How does a small antibody domain hold on to a helical surface that mixes charged, polar and greasy side chains? It has to cover the nonpolar patches while giving each buried polar group a partner to replace the water it loses. Here the surface belongs to precorrin-2 dehydrogenase from Bacillaceae, and the binder is a 112-residue nanobody.

Target sequence: MYPIHVDLSGKEVVVAGGGPVAYRKIRDLLKEKAIITVISIDAVKEIQELHEQSKLTWISREVKSNDFEKAFLIVAATNLNEVNAEIANKVNENQLINVADQTQLGNFIIPSVVRRGKLVLSVSTSGASPSLSILIKKELQQMYSKDYESYLEFLFECRTIIKNEIPKIKRKALLTELTDPVFLHDVNKRYGYKKTLLNKKFVT

Starting nanobody: EVQLVESGGGLVQAGGSLRLSCVASGITVSKNQLAWYRQPPGNERDWVATIQFDKTYYADSVKGRFTVSRDNAKNTLYLQMNSLEPEDTATYYCWDSNNQIWGQGTLVTVSS

Here is the predicted structure of the unmutated complex.
């Protein structure tokens, strides 16, 4: 299993099924700004509300084989294992598919995720222990506090300034300096450092 | 419910020492990233020190004079402040980064 982070923004995603399992996947996918179509006869209230809010499209019927033709990513999450397996057999080998409750039938997994803005950490045990993945996720959440969100924004801004304004030979030292934990903890130090970069005193 | 309650502030002479306490409830002090901040009169709140697991971090202005520590049995965070200067005068706050919760603060006044 090769680990990647995929940009789903603007990508077409088809979810087969409208139950609680499907809703859990949809909730995560909506955070990624995917274009979501849900195909199921019935759907839980949360999915119906998202449809009414135009946050996704719900098609109230059984899945058809041509429903998946343009999908970048497919989630087979009906309550019938045979239907889910049939979807996995019929989708294009080049499409991404996750089969809920039968992950061996798909070609990607959905890991446990910790997100602090630009910092993204994912945990997978390759099916060995979902419970251990959840425990490790909680440990990472404690280790990487919510303060990392603003810290990563600061790092991104500084990197942009350094690449645009600082001679190449000096860049590595400055970028390494920014990893000092003082910049995570001391917001005033962040401001002072940015001001120093913009006054170009590092330019020879 | 997460609560942080600071104590130990007061009036102290320059060069003196003071120990602040932050008693936590609803969290486990040994597991969270906890910090001390201070707000000098009429100024913004400034970072002082952080403890996370076995690591401690200090602002340059207090390094070598202040020590952050914890007592897991009492679920309490401490700030030992030595060689106090009038510039250390501030309201000191306990902060839990994991829950984003402030304590109520304790006033420290350092007289010359």
């Amino acid at each position: 299993m090769y680990p990647i982070h995929v940009d789903l923004s603007g990508k077409e995603v088809v979810v087969a099924g409208g139950g609680p399992v499907a809703y859990r996947k949809i909730r995560d996918l909506l955070k990624e700004k995917a274009i979501i179509t849900v195909i199921s006869i019935d759907a839980v209230k949360e999915i119906q509300e998202l449809h009414e809010q135009s946050k996704l499209t719900w098609i109230s019927r059984e899945v058809k084989s041509n429903d998946f033709e343009k999908a970048f990513l497919i989630v087979a999450a009906t309550n019938l294992n045979e239907v889910n397996a049939e979807i996995a057999n019929k989708v294009n080998e080049n499409q991404l598919i996750n089969v809920a409750d039968q992950t061996q039938l798909g070609n990607f997994i959905i890991p446990s995720v910790v997100r602090r803005g630009k910092l993204v950490l994912s945990v997978s045990t390759s099916g060995a222990s979902p419970s251990l993945s959840i425990l490790i996720k909680k440990e990472l959440q404690q280790m990487y506090s919510k303060d990392y969100e603003s810290y990563l924004e600061f790092l991104f801004e500084c990197r942009t300034i350094i690449k645009n304004e600082i001679p190449k030979i000096k860049r590595k030292a400055l970028l390494t300096e920014l990893t000092d934990p003082v910049f995570l903890h001391d917001v005033n130090k962040r401001y002072g450092y940015k001001k120093t970069l913009l006054n170009k005193k590092f330019v020879t | 419910e997460v609560q942080l309650v600071e104590s130990g502030g007061g009036l102290v002479q320059a060069g003196g020492s003071l120990r602040l306490s932050c008693v936590a409830s609803g969290i486990t002090v040994s597991k969270n990233q906890l910090a001390w901040y201070r707000q000098p009169p009429g100024n913004e709140r400034d970072w002082v020190a952080t403890i996370q697991f076995d690591k401690t971090y200090y602002a340059d202005s207090v390094k070598g004079r202040f020590t952050v520590s914890r007592d897991n049995a009492k679920n309490t965070l401490y700030l030992q402040m030595n060689s106090l200067e009038p510039e250390d005068t501030a309201t000191y706050y306990c902060w839990d980064s994991n829950n984003q919760i402030w304590g109520q603060g304790t006033l420290v006044t350092v007289s010359s």

All structures and outcomes come from computation, and none is measured. Residues are numbered sequentially along each chain, not by an antibody scheme. Mutations are always in the binder, and each variant is compared with the parent sequence, the best design up to that point.

## Position 100

Q: Is Q100T worth synthesizing for tighter binding?

A: No, it is predicted to bind worse. In the parent sequence, Q100 in CDR3 rests against the target's K146. The variant cannot be placed reliably on the target, perhaps because the short, branched threonine lacks glutamine's reach.

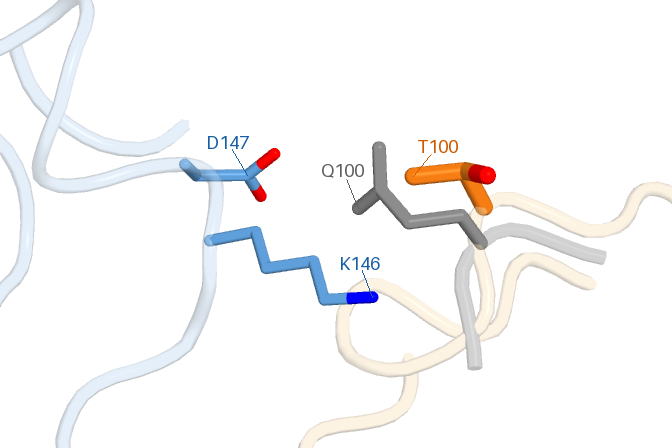
Q100T near target K146 and D147, with the old side chain gray, the new one orange and target residues blue. Dashes in these pictures mark polar contacts in a single prediction; only those that persist from model to model count as bonds in the text.

## Positions 33 and 100

Q: Thinking about Q33M/Q100R: is it worth it?

A: Probably not; binding is predicted to fall. Q33 in CDR1 only grazes target M143, S145, D147 and H185, and the variant has no dependable binding mode. Arginine at 100 would put a positive charge beside target K146, a plausible penalty, but the two mutations cannot be judged separately here.

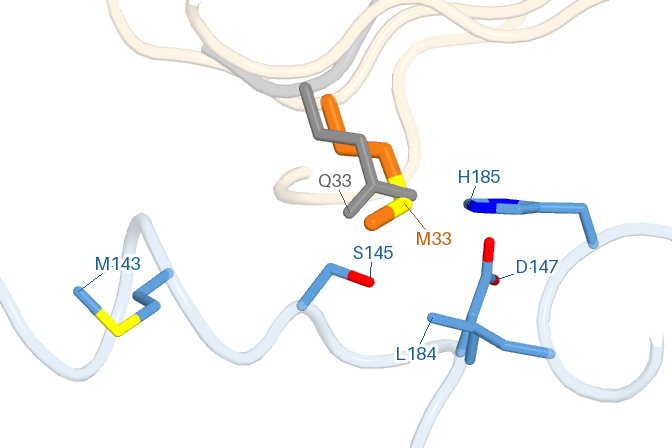
Q33M near target M143, S145, D147, L184 and H185.

## Positions 50 and 57

Q: Is the nanobody a worse binder after T50Y/Y57S?

A: Yes, it is expected to bind worse. In CDR2, T50 hydrogen-bonds to and packs against target H185, while Y57 covers P181 and H185. The variant's placement is uncertain. A bulky ring at 50 may crowd the histidine, and serine at 57 may leave it exposed.

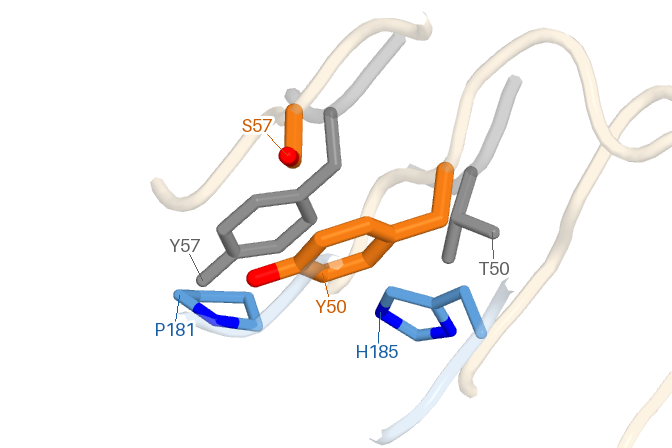
T50Y/Y57S near target P181 and H185.

## Positions 57 and 98

Q: Does Y57M/N98A make the nanobody bind better?

A: No, modelled binding is worse, and no convincing complex emerges. Y57 gives up its ring, and N98 in CDR3 loses the amide that hydrogen-bonds to the backbone of target Q142. Alanine's side chain cannot make that bond, although either mutation could be responsible.

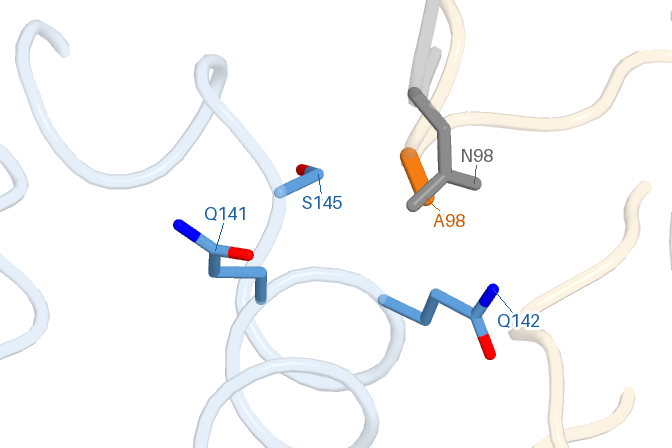
N98A near target Q141, Q142 and S145.

## Position 57

Q: How does Y57G affect recognition of the target?

A: Recognition is predicted to suffer, and the variant's position on the target is unresolved. Glycine removes the whole side chain that lies against target P181 and H185. It may also loosen CDR2, so lost packing need not be the cause.

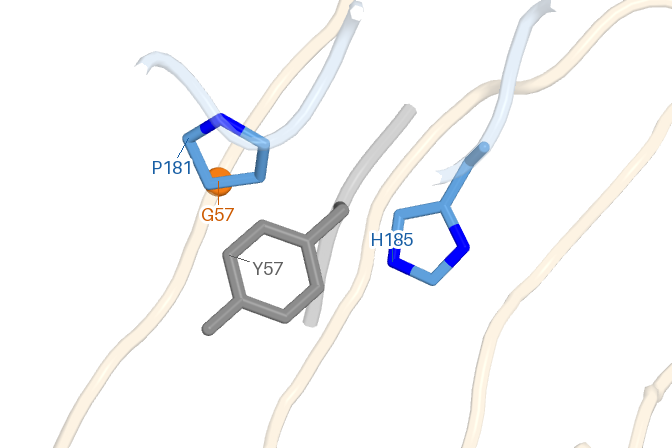
Y57G near target P181 and H185.

## Positions 32 and 53

Q: Does N32T/F53Y lose or gain affinity?

A: Neither, by prediction. N32 in CDR1 merely brushes target Q142, and threonine makes no lasting contact. In CDR2, tyrosine at 53 sits on target M143 just as phenylalanine does, so the added hydroxyl appears tolerated. The parent sequence stays.

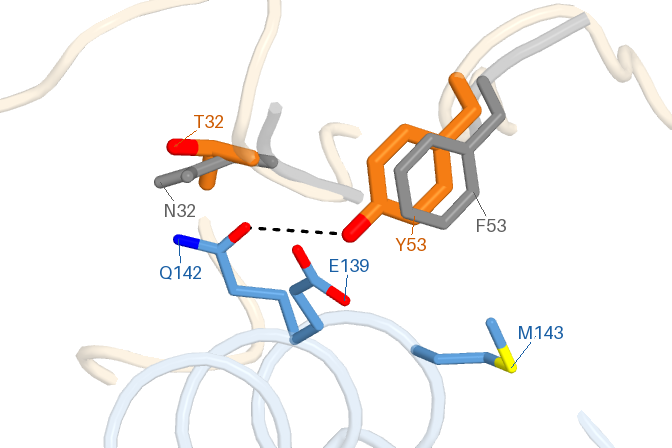
F53Y/N32T near target E139, Q142 and M143.

## Positions 31, 53 and 57

Q: Is K31R/F53L/Y57K worth making for tighter binding?

A: No, it is expected to bind worse, with no reliable fit to the target. K31 in CDR1 has only a glancing contact with target Q142, but F53 and Y57 both contribute packing. Losing two rings and placing a charge near target P181 could each be costly.

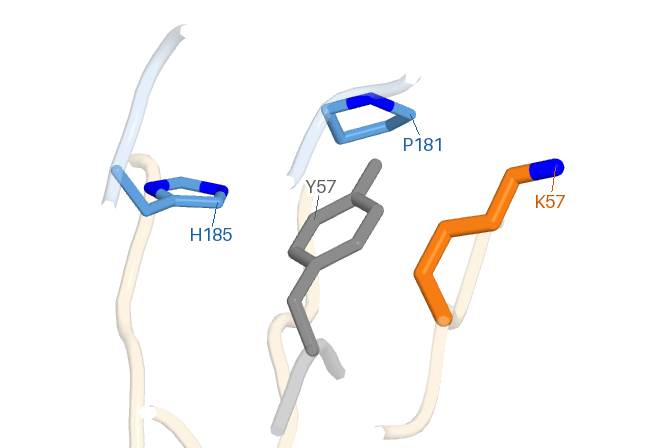
Y57K near target P181 and H185.

## Position 53

Q: What about F53R: is it worth it?

A: Not for binding; little change is expected, and the parent sequence stands. Phenylalanine packs against target M143, whereas arginine only skims M143 and E139, forming no salt bridge. This suggests that the ring's contact with the methionine is dispensable.

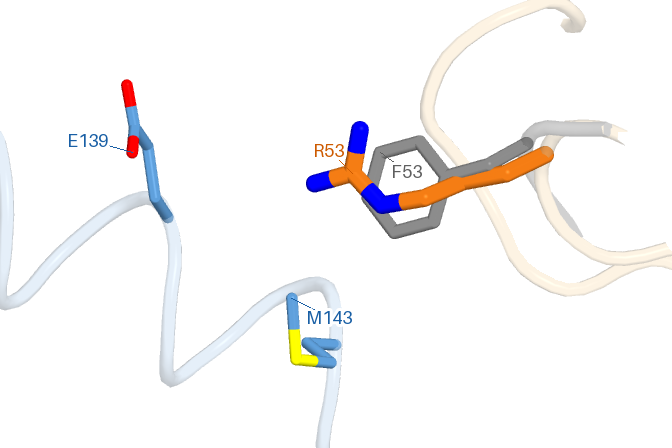
F53R near target E139 and M143.

## Positions 31, 32 and 100

Q: Does K31I/N32A/Q100R leave a worse binder than the parent sequence?

A: Yes, predicted binding is worse, and the docking is uncertain. K31 and N32 make only faint contact with target Q142, while Q100 packs against K146. Every variant replacing Q100 has now fared worse, which points toward that position without clearing the CDR1 mutations.

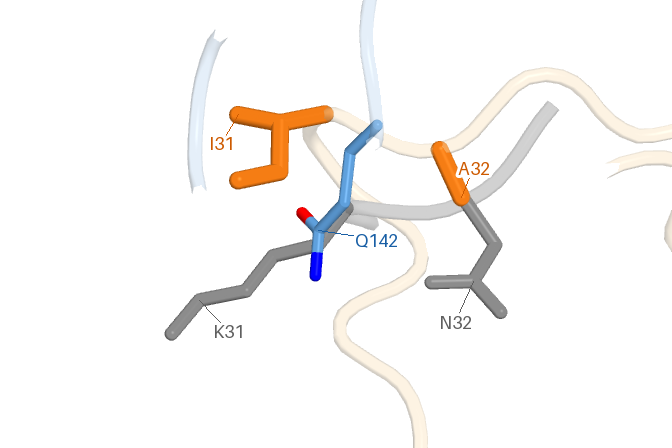
K31I/N32A near target Q142.

## Positions 28, 32 and 57

Q: Does T28D/N32D/Y57L improve binding?

A: Yes, computed binding goes up, and this becomes the parent sequence. Position 28 in CDR1 has no stable target contact before or after. D32 turns a marginal contact into a hydrogen bond with target Q142, whose amide can donate to a carboxylate. L57 keeps nonpolar packing on target P181 but leaves H185.

The rest of the interface shifts too. Framework W47 gains packing on target V182, F53 leaves target M143, and Q52 trades its hydrogen bond to the M143 backbone for one to the Q142 backbone. No single mutation can take the credit.

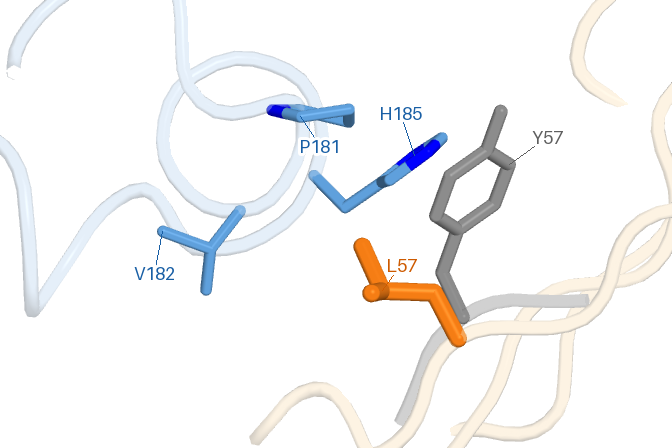
Y57L near target P181, V182 and H185.

## Positions 31 and 52

Q: What does K31N/Q52L do to recognition?

A: Recognition is predicted to suffer badly, leaving no trustworthy model of the complex. In the current parent sequence, K31 packs against target Q142 and Q52 in CDR2 hydrogen-bonds to its backbone. Asparagine is shorter than lysine, and leucine's side chain cannot hydrogen-bond, so both holds on that residue may be weakened.

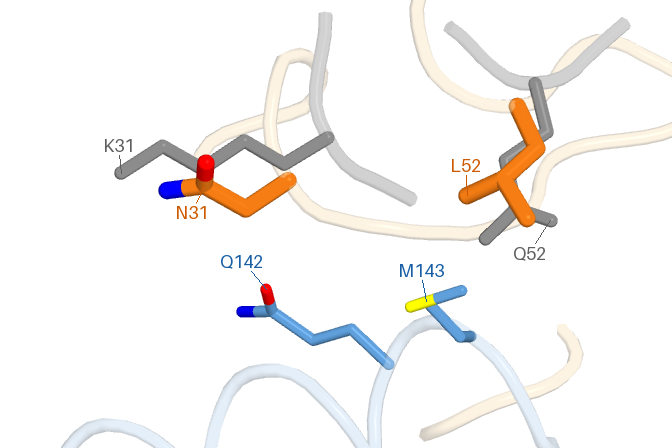
Q52L/K31N near target Q142 and M143.

## Positions 57 and 95

Q: Does L57V/W95Y lose or gain affinity?

A: It gains predicted affinity and is carried forward. W95 in CDR3 scarcely reaches target D147, whereas Y95 packs against it and hydrogen-bonds to it, a good use of a phenolic hydroxyl. V57 loses leucine's contact with target P181, so direct packing there seems optional. The tyrosine is the likelier source of the gain, though it is not tested alone.

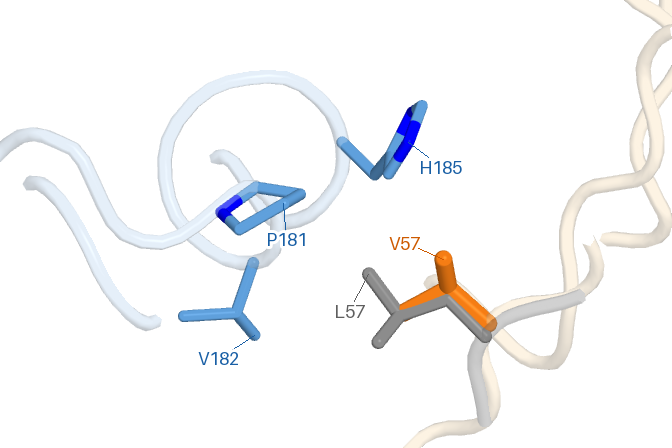
L57V near target P181, V182 and H185.

## Position 53 again

Q: Is F53I worth synthesizing for tighter binding?

A: No, it is predicted to bind worse. Neither side chain holds a steady contact with the target, yet two CDR1 hydrogen bonds disappear: D32 to target Q142, and Q33 to target S145. The effect looks indirect, perhaps because the branched isoleucine disturbs the neighbouring loop.

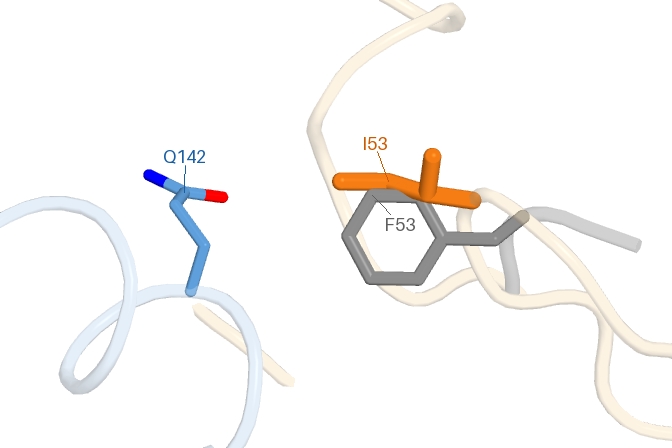
F53I near target Q142.

## Position 98

Q: Would N98E be worth it?

A: Probably not; binding is predicted to fall sharply. Glutamate forms a salt bridge with target R116 but gives up asparagine's hydrogen bond to the Q142 backbone. The bonds from D32 to target Q142 and from Q33 to target S145 also vanish. A carboxylate cannot donate to a backbone carbonyl, and the new ion pair apparently fails to repay these losses.

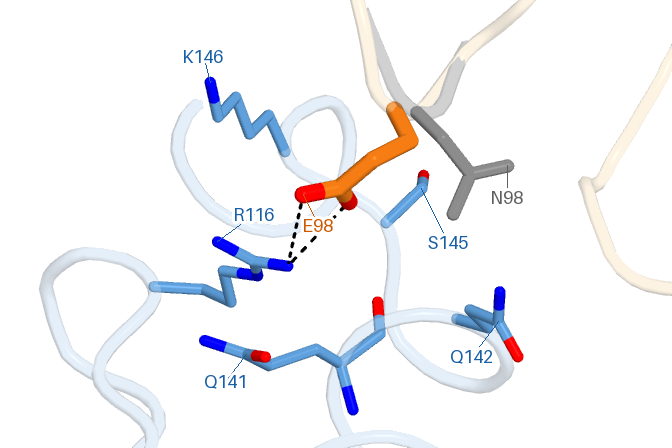
N98E near target R116, Q141, Q142, S145 and K146.

## Position 33

Q: Is the nanobody a worse binder after Q33M alone?

A: No, it is predicted to bind better, and it becomes the parent sequence. Glutamine hydrogen-bonds to target S145, while methionine packs against target L184 and H185, a surface suited to a flexible nonpolar chain. S97 in CDR3 takes over as a partner for target S145. The earlier Q33M/Q100R loss may therefore reflect the arginine, although the parent sequence also differs.

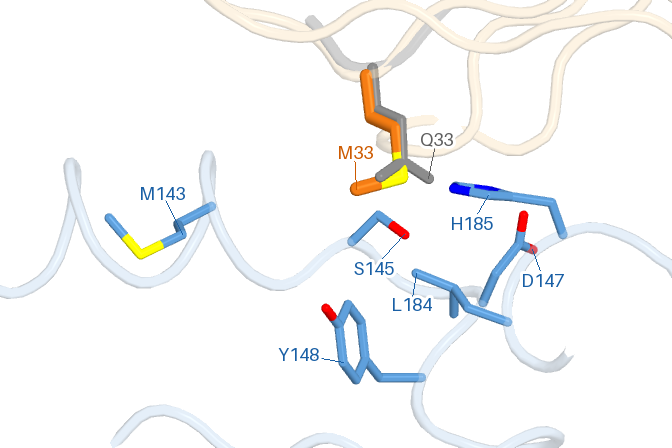
Q33M near target M143, S145, D147, Y148, L184 and H185.

## Positions 52 and 97

Q: Does Q52D/S97H make the nanobody bind better?

A: No, modelled binding is far worse, and the variant finds no credible placement. Q52 hydrogen-bonds to the backbone of target Q142, and S97 to target S145 and D147. Aspartate is shorter and lacks an amide donor, while histidine may be too large for serine's space. Either could explain the drop.

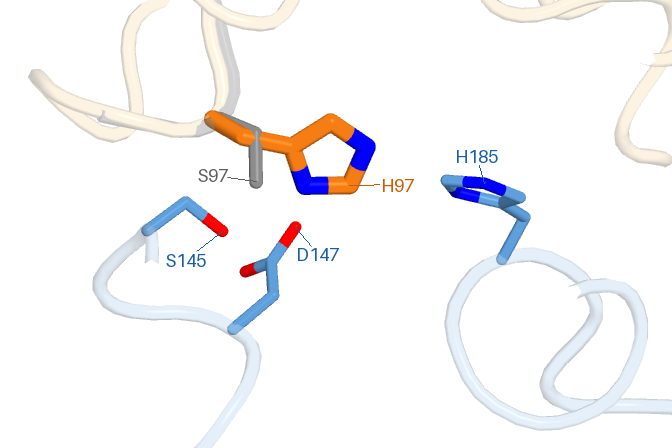
S97H, with the variant laid onto the earlier design's pose, near target S145, D147 and H185.

## What this target wants

The best design carries T28D/N32D/Q33M/Y57V/W95Y. It is predicted to bind far better than the start, with moderate confidence in the modelled interface.

Final nanobody: EVQLVESGGGLVQAGGSLRLSCVASGIDVSKDMLAWYRQPPGNERDWVATIQFDKTVYADSVKGRFTVSRDNAKNTLYLQMNSLEPEDTATYYCYDSNNQIWGQGTLVTVSS

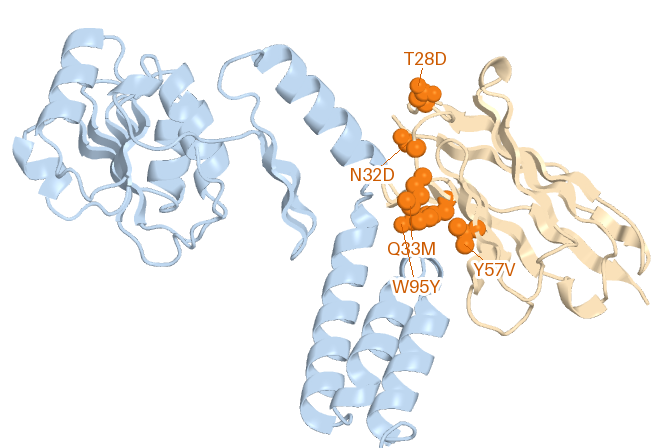
The final complex, with the target pale blue, the binder pale orange and side chains that differ from the start as orange spheres.

Along the target's Q141 to D147 stretch, the predictions favor well-fitted hydrogen-bonding side chains. Binder D32 bonds to Q142, and the amides of Q52 and N98 engage the target backbone. Binder Y95, S97 and Q100 converge on D147, with S97 also bonding to S145 and Q100 lying against K146.

Around the target's V182, L184 and H185, they favor packing from binder M33 and W47, with a small hydroxyl-bearing T50 at the histidine. The framework adds bonds from Y37 to the H185 backbone, D46 to N188 and D60 to K189, although these positions and W47 are never varied. Leucine or valine is accommodated at binder position 57.

The predictions argue against glutamate at 98, threonine at 100, glycine at 57 and isoleucine at 53. With less certainty, since these come only in combinations, they also disfavor arginine at 100, replacing Q52, and adding bulk at 50 or 97.